Biochemist: The target is acylphosphatase from Streptomyces coelicolor: MSEDVRLVAWVRGQVQGVGFRWFTRARALELGGMSGFALNLGDGRVQVVAEGPRERCEGLLEWLRGDDTPGRVDGVTEIWDTPRGGYEGFAIR

The starting antibody Fv, numbered sequentially along chains H: and L:, is: VH: QITLKESGPTLVKPTQTLTLTCTFSGFSLKNKHEIVSWIRQPPGKALEWLASIGGDVGNYYNPSLKSRLTVTKDTSKNQVVLTMTNMDPVDTATYYCARARDTGADYWGQGTLVTVSS VL: DIQMTQSPSSLSTSVGDRVTITCRASQDIYKNLAWYQQKPGKAPKLLIYDATRLQSGVASRFSGSGSGTDFTFTISSLQPEDVATYFCQQVGPRQTTFGQGTKLEIK

Folding the sequences together gives this model.
């Protein structure tokens, strides 16, 4: 059994008010096995937190960096951590 | 410049099916992240969401009205069509189409009043 | 299904006064709340999104606060052109619900 991981990603660009959080959730659910959230930050970035199998979280990160997102992604910064738990599904915050 | 406009009949009889068309410009449902919603407002009353349709995400309906509603799209014409069956006088309302975002509806049509009367 | 309860249903006050309108969600919606202004015969206009964020082109006298279930909309100093009905909206990907509205008048 693979151990779950925690992905924290900060997405910058034209990513607020364009459906970014909705489609991030949709992709996370499509990949499956993850819980967490997508959050609009006050500085214009979107924060994405995902906990689950590493390869599922890596797939989400790849999508965030790709050209299939709403709006325009100018960059993604991420960290990997151990899961903290406590998430129910994948929320829009 | 983004615009939306509702068109269709302004008077229908009880039991008839209402068909309304939203024609929009300045965006396209070829972009799979664009979403158009239908919202109605009875005279002097609250707004009620009816349905949403996106380029890639499919259709969502107000659960209380789902059996009566169908929303479809024609991406090449920049149109979304709402069909509502078994109309009743309580369905008299102004019907709006709007562009939906995860922050709310940022562009609205002017609305069209549909009166349901014998 | 999420219900939005808005209060007061109507409000009459003077130019220059501070106006406060509240909206309560039946369950936690985080900051997924918008505020709209609607003038008679017109479509709603989005003023506030994500509970606290001012939409582009909207006057700075309008503001929003709150998260979770309790939300507040404020006009810091009422102007004559602010006579309208104000609505909150729970914004969601698969379903959305509007409050009943607050009719604002100047006495």
């Amino acid at each position: 059994m693979s151990e779950d991981v925690r992905l924290v990603a900060w997405v910058r660009g034209q990513v607020q008010g364009v459906g970014f959080r909705w489609f991030t959730r949709a992709r996370a659910l499509e990949l499956g096995g993850m819980s967490g959230f997508a959050l609009n930050l006050g500085d214009g970035r979107v924060q994405v937190v995902a906990e689950g199998p590493r390869e599922r979280c890596e797939g989400l990160l790849e999508w965030l960096r790709g050209d299939d997102t709403p709006g325009r992604v100018d960059g993604v910064t991420e960290i990997w951590d151990t899961p903290r738990g406590g998430y129910e599904g994948f929320a829009i915050r | 410049q983004i615009t939306l406009k509702e068109s269709g009949p302004t008077l229908v009889k009880p039991t008839q099916t209402l068909t309304l068309t939203c024609t929009f410009s300045g965006f396209s449902l070829k972009n799979k992240h664009e979403i158009v919603s239908w919202i109605r407002q009875p005279p002097g009353k609250a707004l009620e969401w009816l349905a949403s349709i996106g380029g890639d995400v499919g259709n969502y309906y107000n659960p209380s009205l789902k059996s009566r509603l169908t929303v479809t799209k024609d991406t090449s014409k920049n149109q979304v069509v709402l069909t509502m069956t078994n109309m009743d006088p309580v369905d008299t309302a102004t019907y709006y189409c709007a562009r939906a975002r995860d922050t709310g509806a940022d562009y609205w049509g002017q609305g069209t009043l549909v009166t349901v009367s014998s | 299904d999420i219900q939005m309860t808005q209060s007061p249903s109507s409000l009459s006050t003077s130019v220059g006064d501070r106006v406060t309108i509240t909206c309560r969600a039946s369950q936690d919606i985080y900051k997924n709340l918008a505020w709209y202004q609607q003038k008679p015969g017109k479509a709603p206009k989005l003023l506030i999104y994500d509970a606290t964020r001012l939409q582009s082109g909207v006057a700075s006298r309008f503001s929003g606060s709150g998260s979770g279930t309790d939300f507040t909309f404020t006009i810091s100093s009422l102007q004559p052109e602010d006579v309208a009905t104000y609505f909150c909206q729970q914004v969601g990907p698969r379903q959305t619900t509007f409050g009943q509205g607050t009719k604002l008048e100047i006495k």

Structural biologist: Every structure and outcome here is a computed prediction, not a measurement.

Biochemist: The first trial combines L:V91L, L:G92S, L:P93A and L:Q95Y. L:Pro93 rests against target Trp22, which L:Val91 and L:Gly92 graze; L:Gln95 has no steady contact. Is this a better binder?

Structural biologist: No, it is predicted to be poorer. L:Ala93 loses the Trp22 contact, a possible cause, though no mutation is isolated.

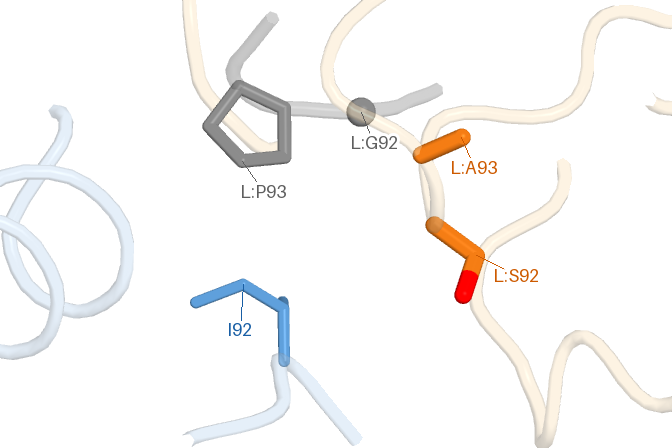
L:P93A and L:G92S near target Ile92, with the old binder overlaid on the new pose, old side chains gray, new ones orange and target residues blue. Throughout, dashed lines are the polar contacts of just the one model drawn; some don't hold up in repeat predictions, and the text doesn't count them.

Biochemist: L:Lys31 grazes target Arg93, while L:Asp50 salt-bridges target Arg21 and hydrogen-bonds to Asn40. Do L:K31Y and L:D50N impair binding?

Structural biologist: Yes, predicted binding is impaired. L:Tyr31 meets target Leu39, and L:Asn50 hydrogen-bonds to Arg21 and Asn40, but these may not replace the charge pair.

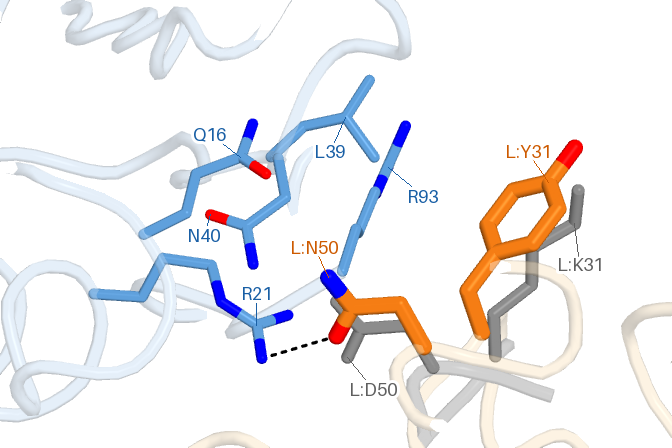
L:D50N and L:K31Y with target Arg21, Leu39, Asn40 and Arg93.

Biochemist: H:Ala100 has no steady contact. True or false: H:A100V strengthens binding.

Structural biologist: False; predicted binding weakens. The valine gains packing against target Trp22, so the contacts don't explain the loss.

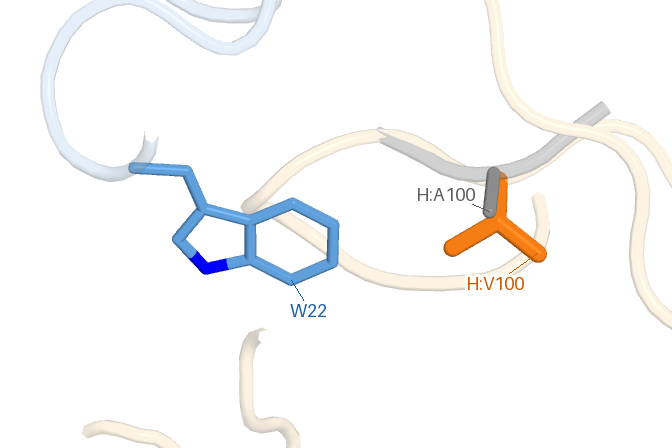
H:A100V beside target Trp22.

Biochemist: L:Tyr30 lies against target Ala91 and Arg93. True or false: L:Y30E binds less tightly than the parent, still the starting design.

Structural biologist: True, as modelled. The glutamate salt-bridges Arg93 but loses Ala91, and L:Asn32 stops packing against target Ile92. The new charge pair apparently cannot compensate.

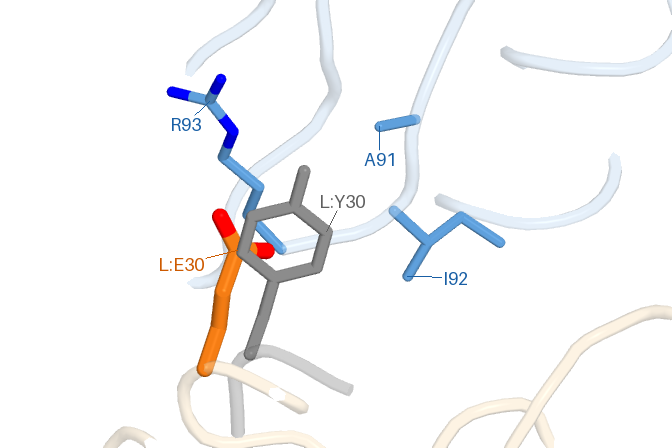
L:Y30E with target Ala91, Ile92 and Arg93.

Biochemist: L:D50Q replaces the aspartate that holds target Arg21 and Asn40. Is that a better binder?

Structural biologist: No, it is predicted to be far poorer. No reliable pose emerges, but both neutral replacements here fare badly, suggesting the charge matters.

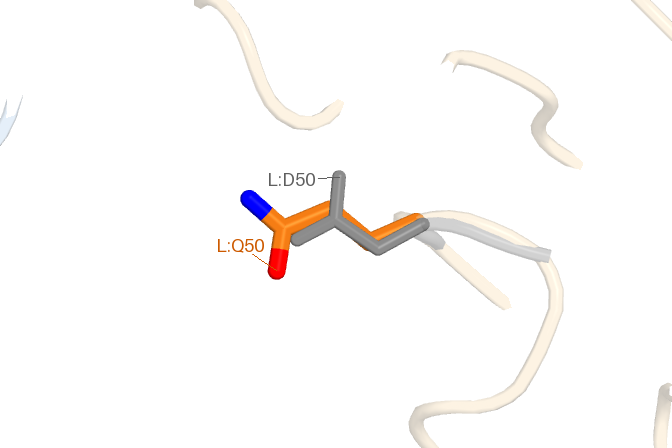
L:D50Q, with the old binder overlaid on the new pose and no target residue close enough to draw.

Biochemist: L:Gly92 only brushes target Trp22. Is binding impaired by L:G92I?

Structural biologist: Yes, in the prediction. Isoleucine finds no steady partner; losing glycine's flexibility might strain the loop.

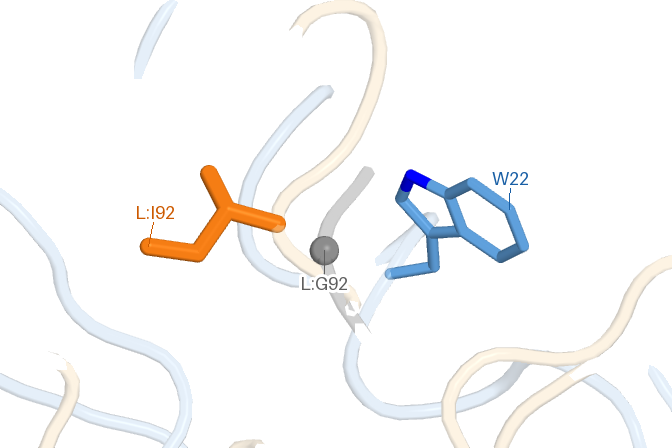
L:G92I near target Trp22.

Biochemist: Next come H:R101Y, H:D102W, L:Y30Q and L:P93M. H:Arg101 contacts target Gly17 and Val18; H:Asp102 hydrogen-bonds to the Gly19 and Arg21 backbone and salt-bridges Arg21. L:Tyr30 meets Ala91 and Arg93, and L:Pro93 meets Trp22. True or false: these strengthen binding.

Structural biologist: False; predicted binding weakens, and the pose changes. H:Tyr101 moves to target Phe23, H:Trp102 covers Gly17 through Gly19 and Trp22, L:Met93 meets Trp22 and Arg25, and L:Gln30 makes only glancing contact. Losing the polar anchors plausibly contributes.

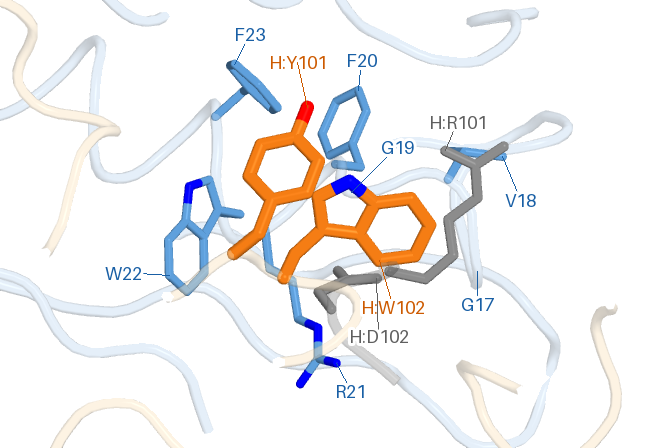
H:D102W and H:R101Y with target Gly17 through Phe23.

Biochemist: H:His33 sits against target Phe23, Thr69 and Pro70 and hydrogen-bonds to the Asp68 backbone. True or false: H:H33W binds less tightly.

Structural biologist: False; it is predicted to bind more tightly and becomes the parent. Tryptophan keeps that packing, extends it to Asp68 and hydrogen-bonds to the Thr69 backbone instead. Its larger ring probably covers this patch better.

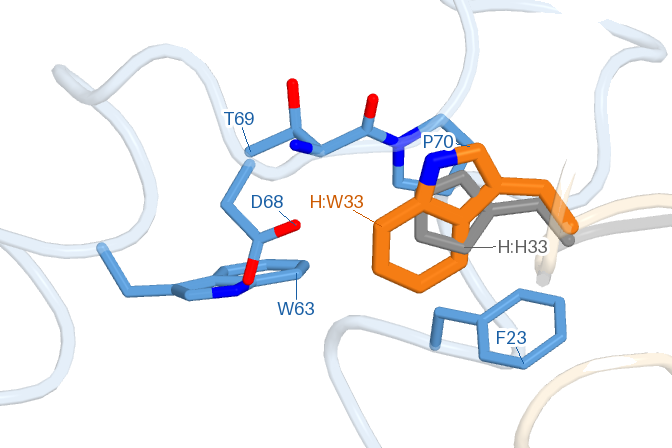
H:H33W with target Phe23, Trp63, Asp68, Thr69 and Pro70.

Biochemist: L:G92Y replaces the glycine skimming target Trp22. Does it bind better than this parent?

Structural biologist: No, predicted binding is poorer. Tyrosine only grazes target Trp22, Ala91 and Ile92, perhaps too little to repay its bulk.

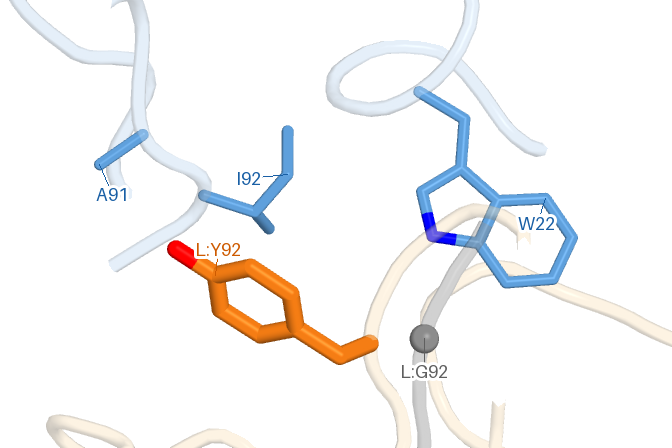
L:G92Y with target Trp22, Ala91 and Ile92.

Biochemist: Is binding impaired by the same L:G92Y plus L:T96S, at a threonine without steady contacts?

Structural biologist: Yes, slightly, as modelled. The tyrosine brushes target Trp22 and Arg25, and the serine finds no partner, leaving the smaller loss unexplained.

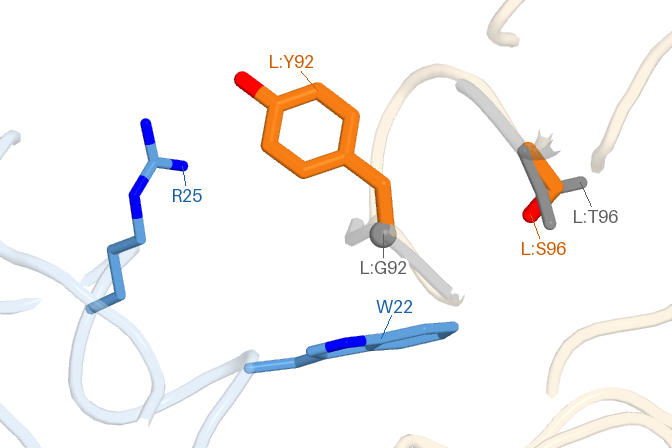
L:G92Y and L:T96S with target Trp22 and Arg25.

Biochemist: Now take H:V57I, H:A100V, L:G92Y and L:R94D. H:Val57 touches target Phe23, H:Ala100 and L:Gly92 make little contact, and L:Arg94 sits near target Arg25. True or false: these strengthen binding.

Structural biologist: True, predicted binding improves, and all four carry forward. L:Asp94 salt-bridges Arg25, H:Ile57 keeps Phe23, H:Val100 meets Trp22, and L:Tyr92 packs against target Ile92 and hydrogen-bonds to its backbone. Relieving repulsion between the arginines is a likely contributor, since H:A100V and L:G92Y each lose alone.

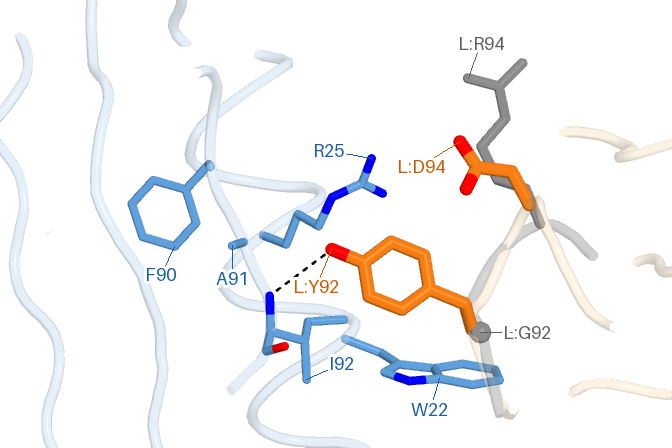
L:G92Y and L:R94D with target Trp22, Arg25 and Ile92.

Biochemist: Consider H:W33H, H:A105S, L:V91A and L:P93V. H:Trp33 covers the target's Phe23 patch, including Trp63; L:Val91 touches Trp22, L:Pro93 touches Trp22 and Ile92, and H:Ala105 has no steady partner. True or false: this variant binds less tightly.

Structural biologist: True, far less tightly in the prediction. H:His33 loses packing against Trp63 and Asp68, L:Val93 loses Ile92, and L:Ala91 and H:Asp102 both leave Trp22. These losses may add up.

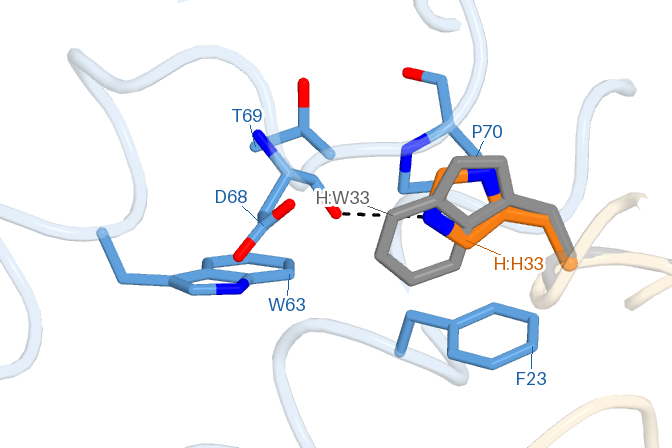
H:W33H with target Phe23, Trp63, Asp68, Thr69 and Pro70.

Biochemist: H:W33H, H:I57V, L:Y92G and L:D94E alter contacts with the target's Phe23 patch, Ile92 and Arg25. Is this a better binder?

Structural biologist: No, they're predicted to be on par, so the parent stays. Packing shrinks, but L:Glu94 keeps the Arg25 salt bridge. This variant differs from the start only by H:Val100, unfavorable alone, and L:Glu94, which suggests replacing L:Arg94 matters.

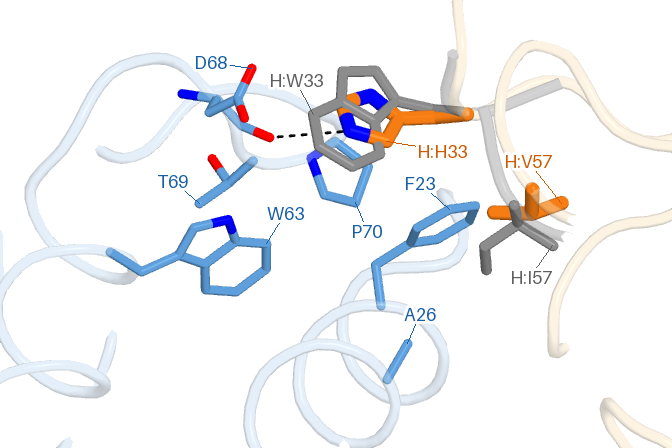
H:W33H and H:I57V with target Phe23, Ala26, Trp63 and Asp68 through Pro70.

Biochemist: H:Trp33 covers that same patch, and L:Tyr92 holds target Ile92. Do H:W33Y and L:Y92I impair binding?

Structural biologist: Yes, predicted binding suffers. H:Tyr33 keeps the packing partners, but L:Ile92 has no steady contact and L:Val91 leaves target Trp22. Isoleucine may again suit this loop poorly, though it isn't isolated here.

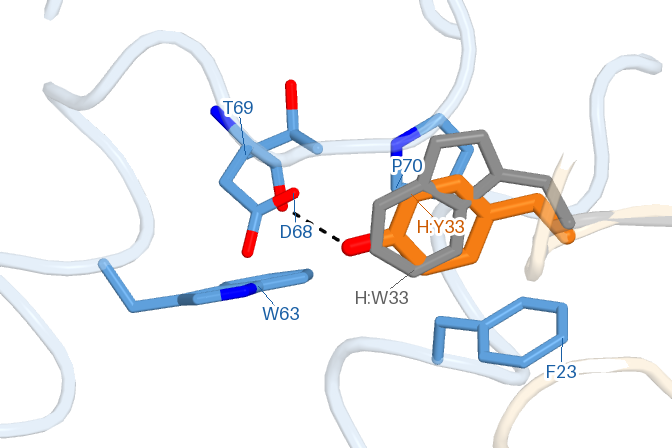
H:W33Y with target Phe23, Trp63, Asp68, Thr69 and Pro70.

Biochemist: True or false: L:Y92S, removing the ring that lies against target Ile92, strengthens binding.

Structural biologist: False; predicted binding is essentially unchanged, and the parent stays. Serine only grazes target Trp22, and L:Asp94 loses its salt bridge, but H:Asp102 regains backbone hydrogen bonds with target Arg21, possibly compensating.

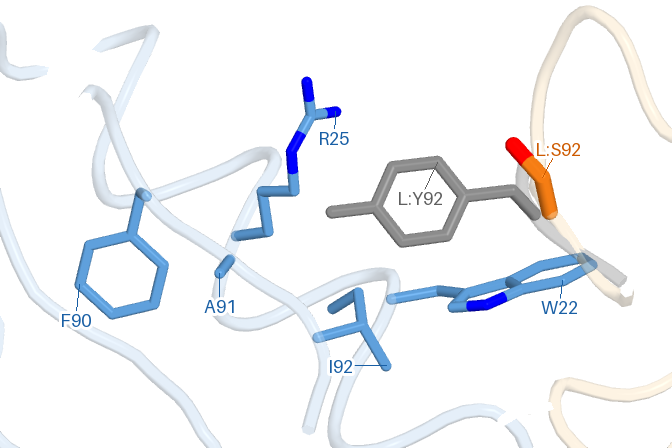
L:Y92S with target Trp22, Arg25 and Ile92.

Biochemist: Neither H:Gly54 nor L:Gln95 steadily touches the target. True or false: H:G54L with L:Q95Y binds less tightly.

Structural biologist: False; predicted binding is tighter, and both are kept. H:Leu54 brushes target Phe23, L:Tyr95 finds no partner, and H:Ile57 gains target Ala26. The heavy-chain loop may settle better, but the contacts explain little.

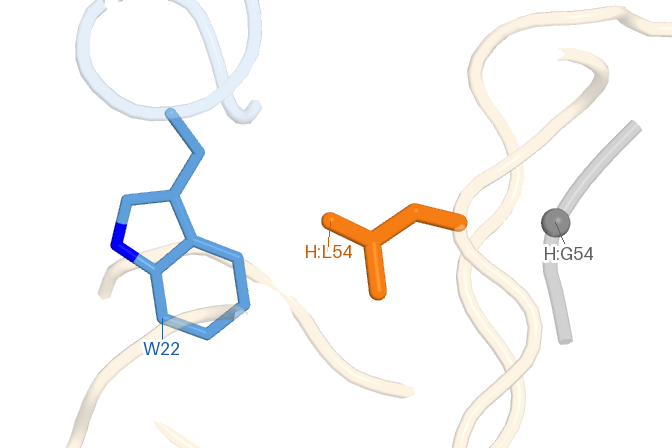
H:G54L with target Trp22.

Biochemist: Which design is best overall?

Structural biologist: The one carrying H:H33W, H:G54L, H:V57I, H:A100V, L:G92Y, L:R94D and L:Q95Y. Its interface is confidently modelled, and its predicted binding is far better than the start's: VH: QITLKESGPTLVKPTQTLTLTCTFSGFSLKNKWEIVSWIRQPPGKALEWLASILGDIGNYYNPSLKSRLTVTKDTSKNQVVLTMTNMDPVDTATYYCARVRDTGADYWGQGTLVTVSS VL: DIQMTQSPSSLSTSVGDRVTITCRASQDIYKNLAWYQQKPGKAPKLLIYDATRLQSGVASRFSGSGSGTDFTFTISSLQPEDVATYFCQQVYPDYTTFGQGTKLEIK

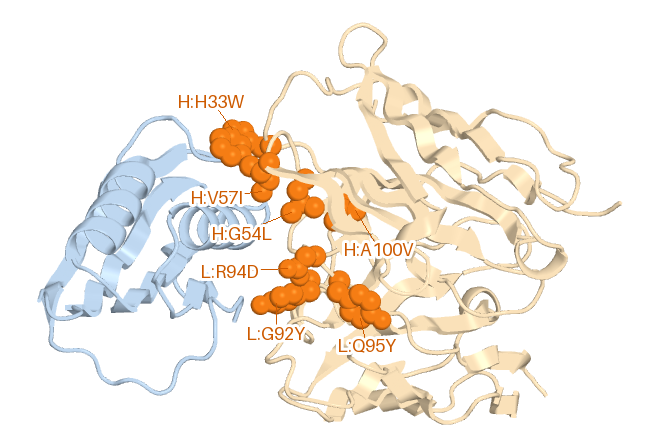
The final complex, with the target pale blue, the binder pale orange and side chains that differ from the start as orange spheres.

Biochemist: What does this target want from a binder?

Structural biologist: The predictions favor hydrophobic cover for target Trp22 and Phe23, supplied by H:Ile35, H:Ile57, H:Val100, L:Val91, L:Pro93 and a large ring at H:33, where tryptophan helps by itself. Around that core, they favor opposite charges: H:Asp102 and L:Asp50 facing target Arg21, H:Lys32 facing Asp68, and an acid at L:94 facing Arg25, where removing repulsion may matter more than the salt bridge. L:Tyr30 and L:Asn32 hold the target's C-terminal end.

They disfavor neutralizing L:Asp50, glutamate at L:30, isoleucine at L:92 and, judging only from combinations, aromatics at H:101 and H:102 or trimmed packing around Trp22. H:Val100 and L:Tyr92 depend on context, so a new contact alone is no reason to expect tighter binding.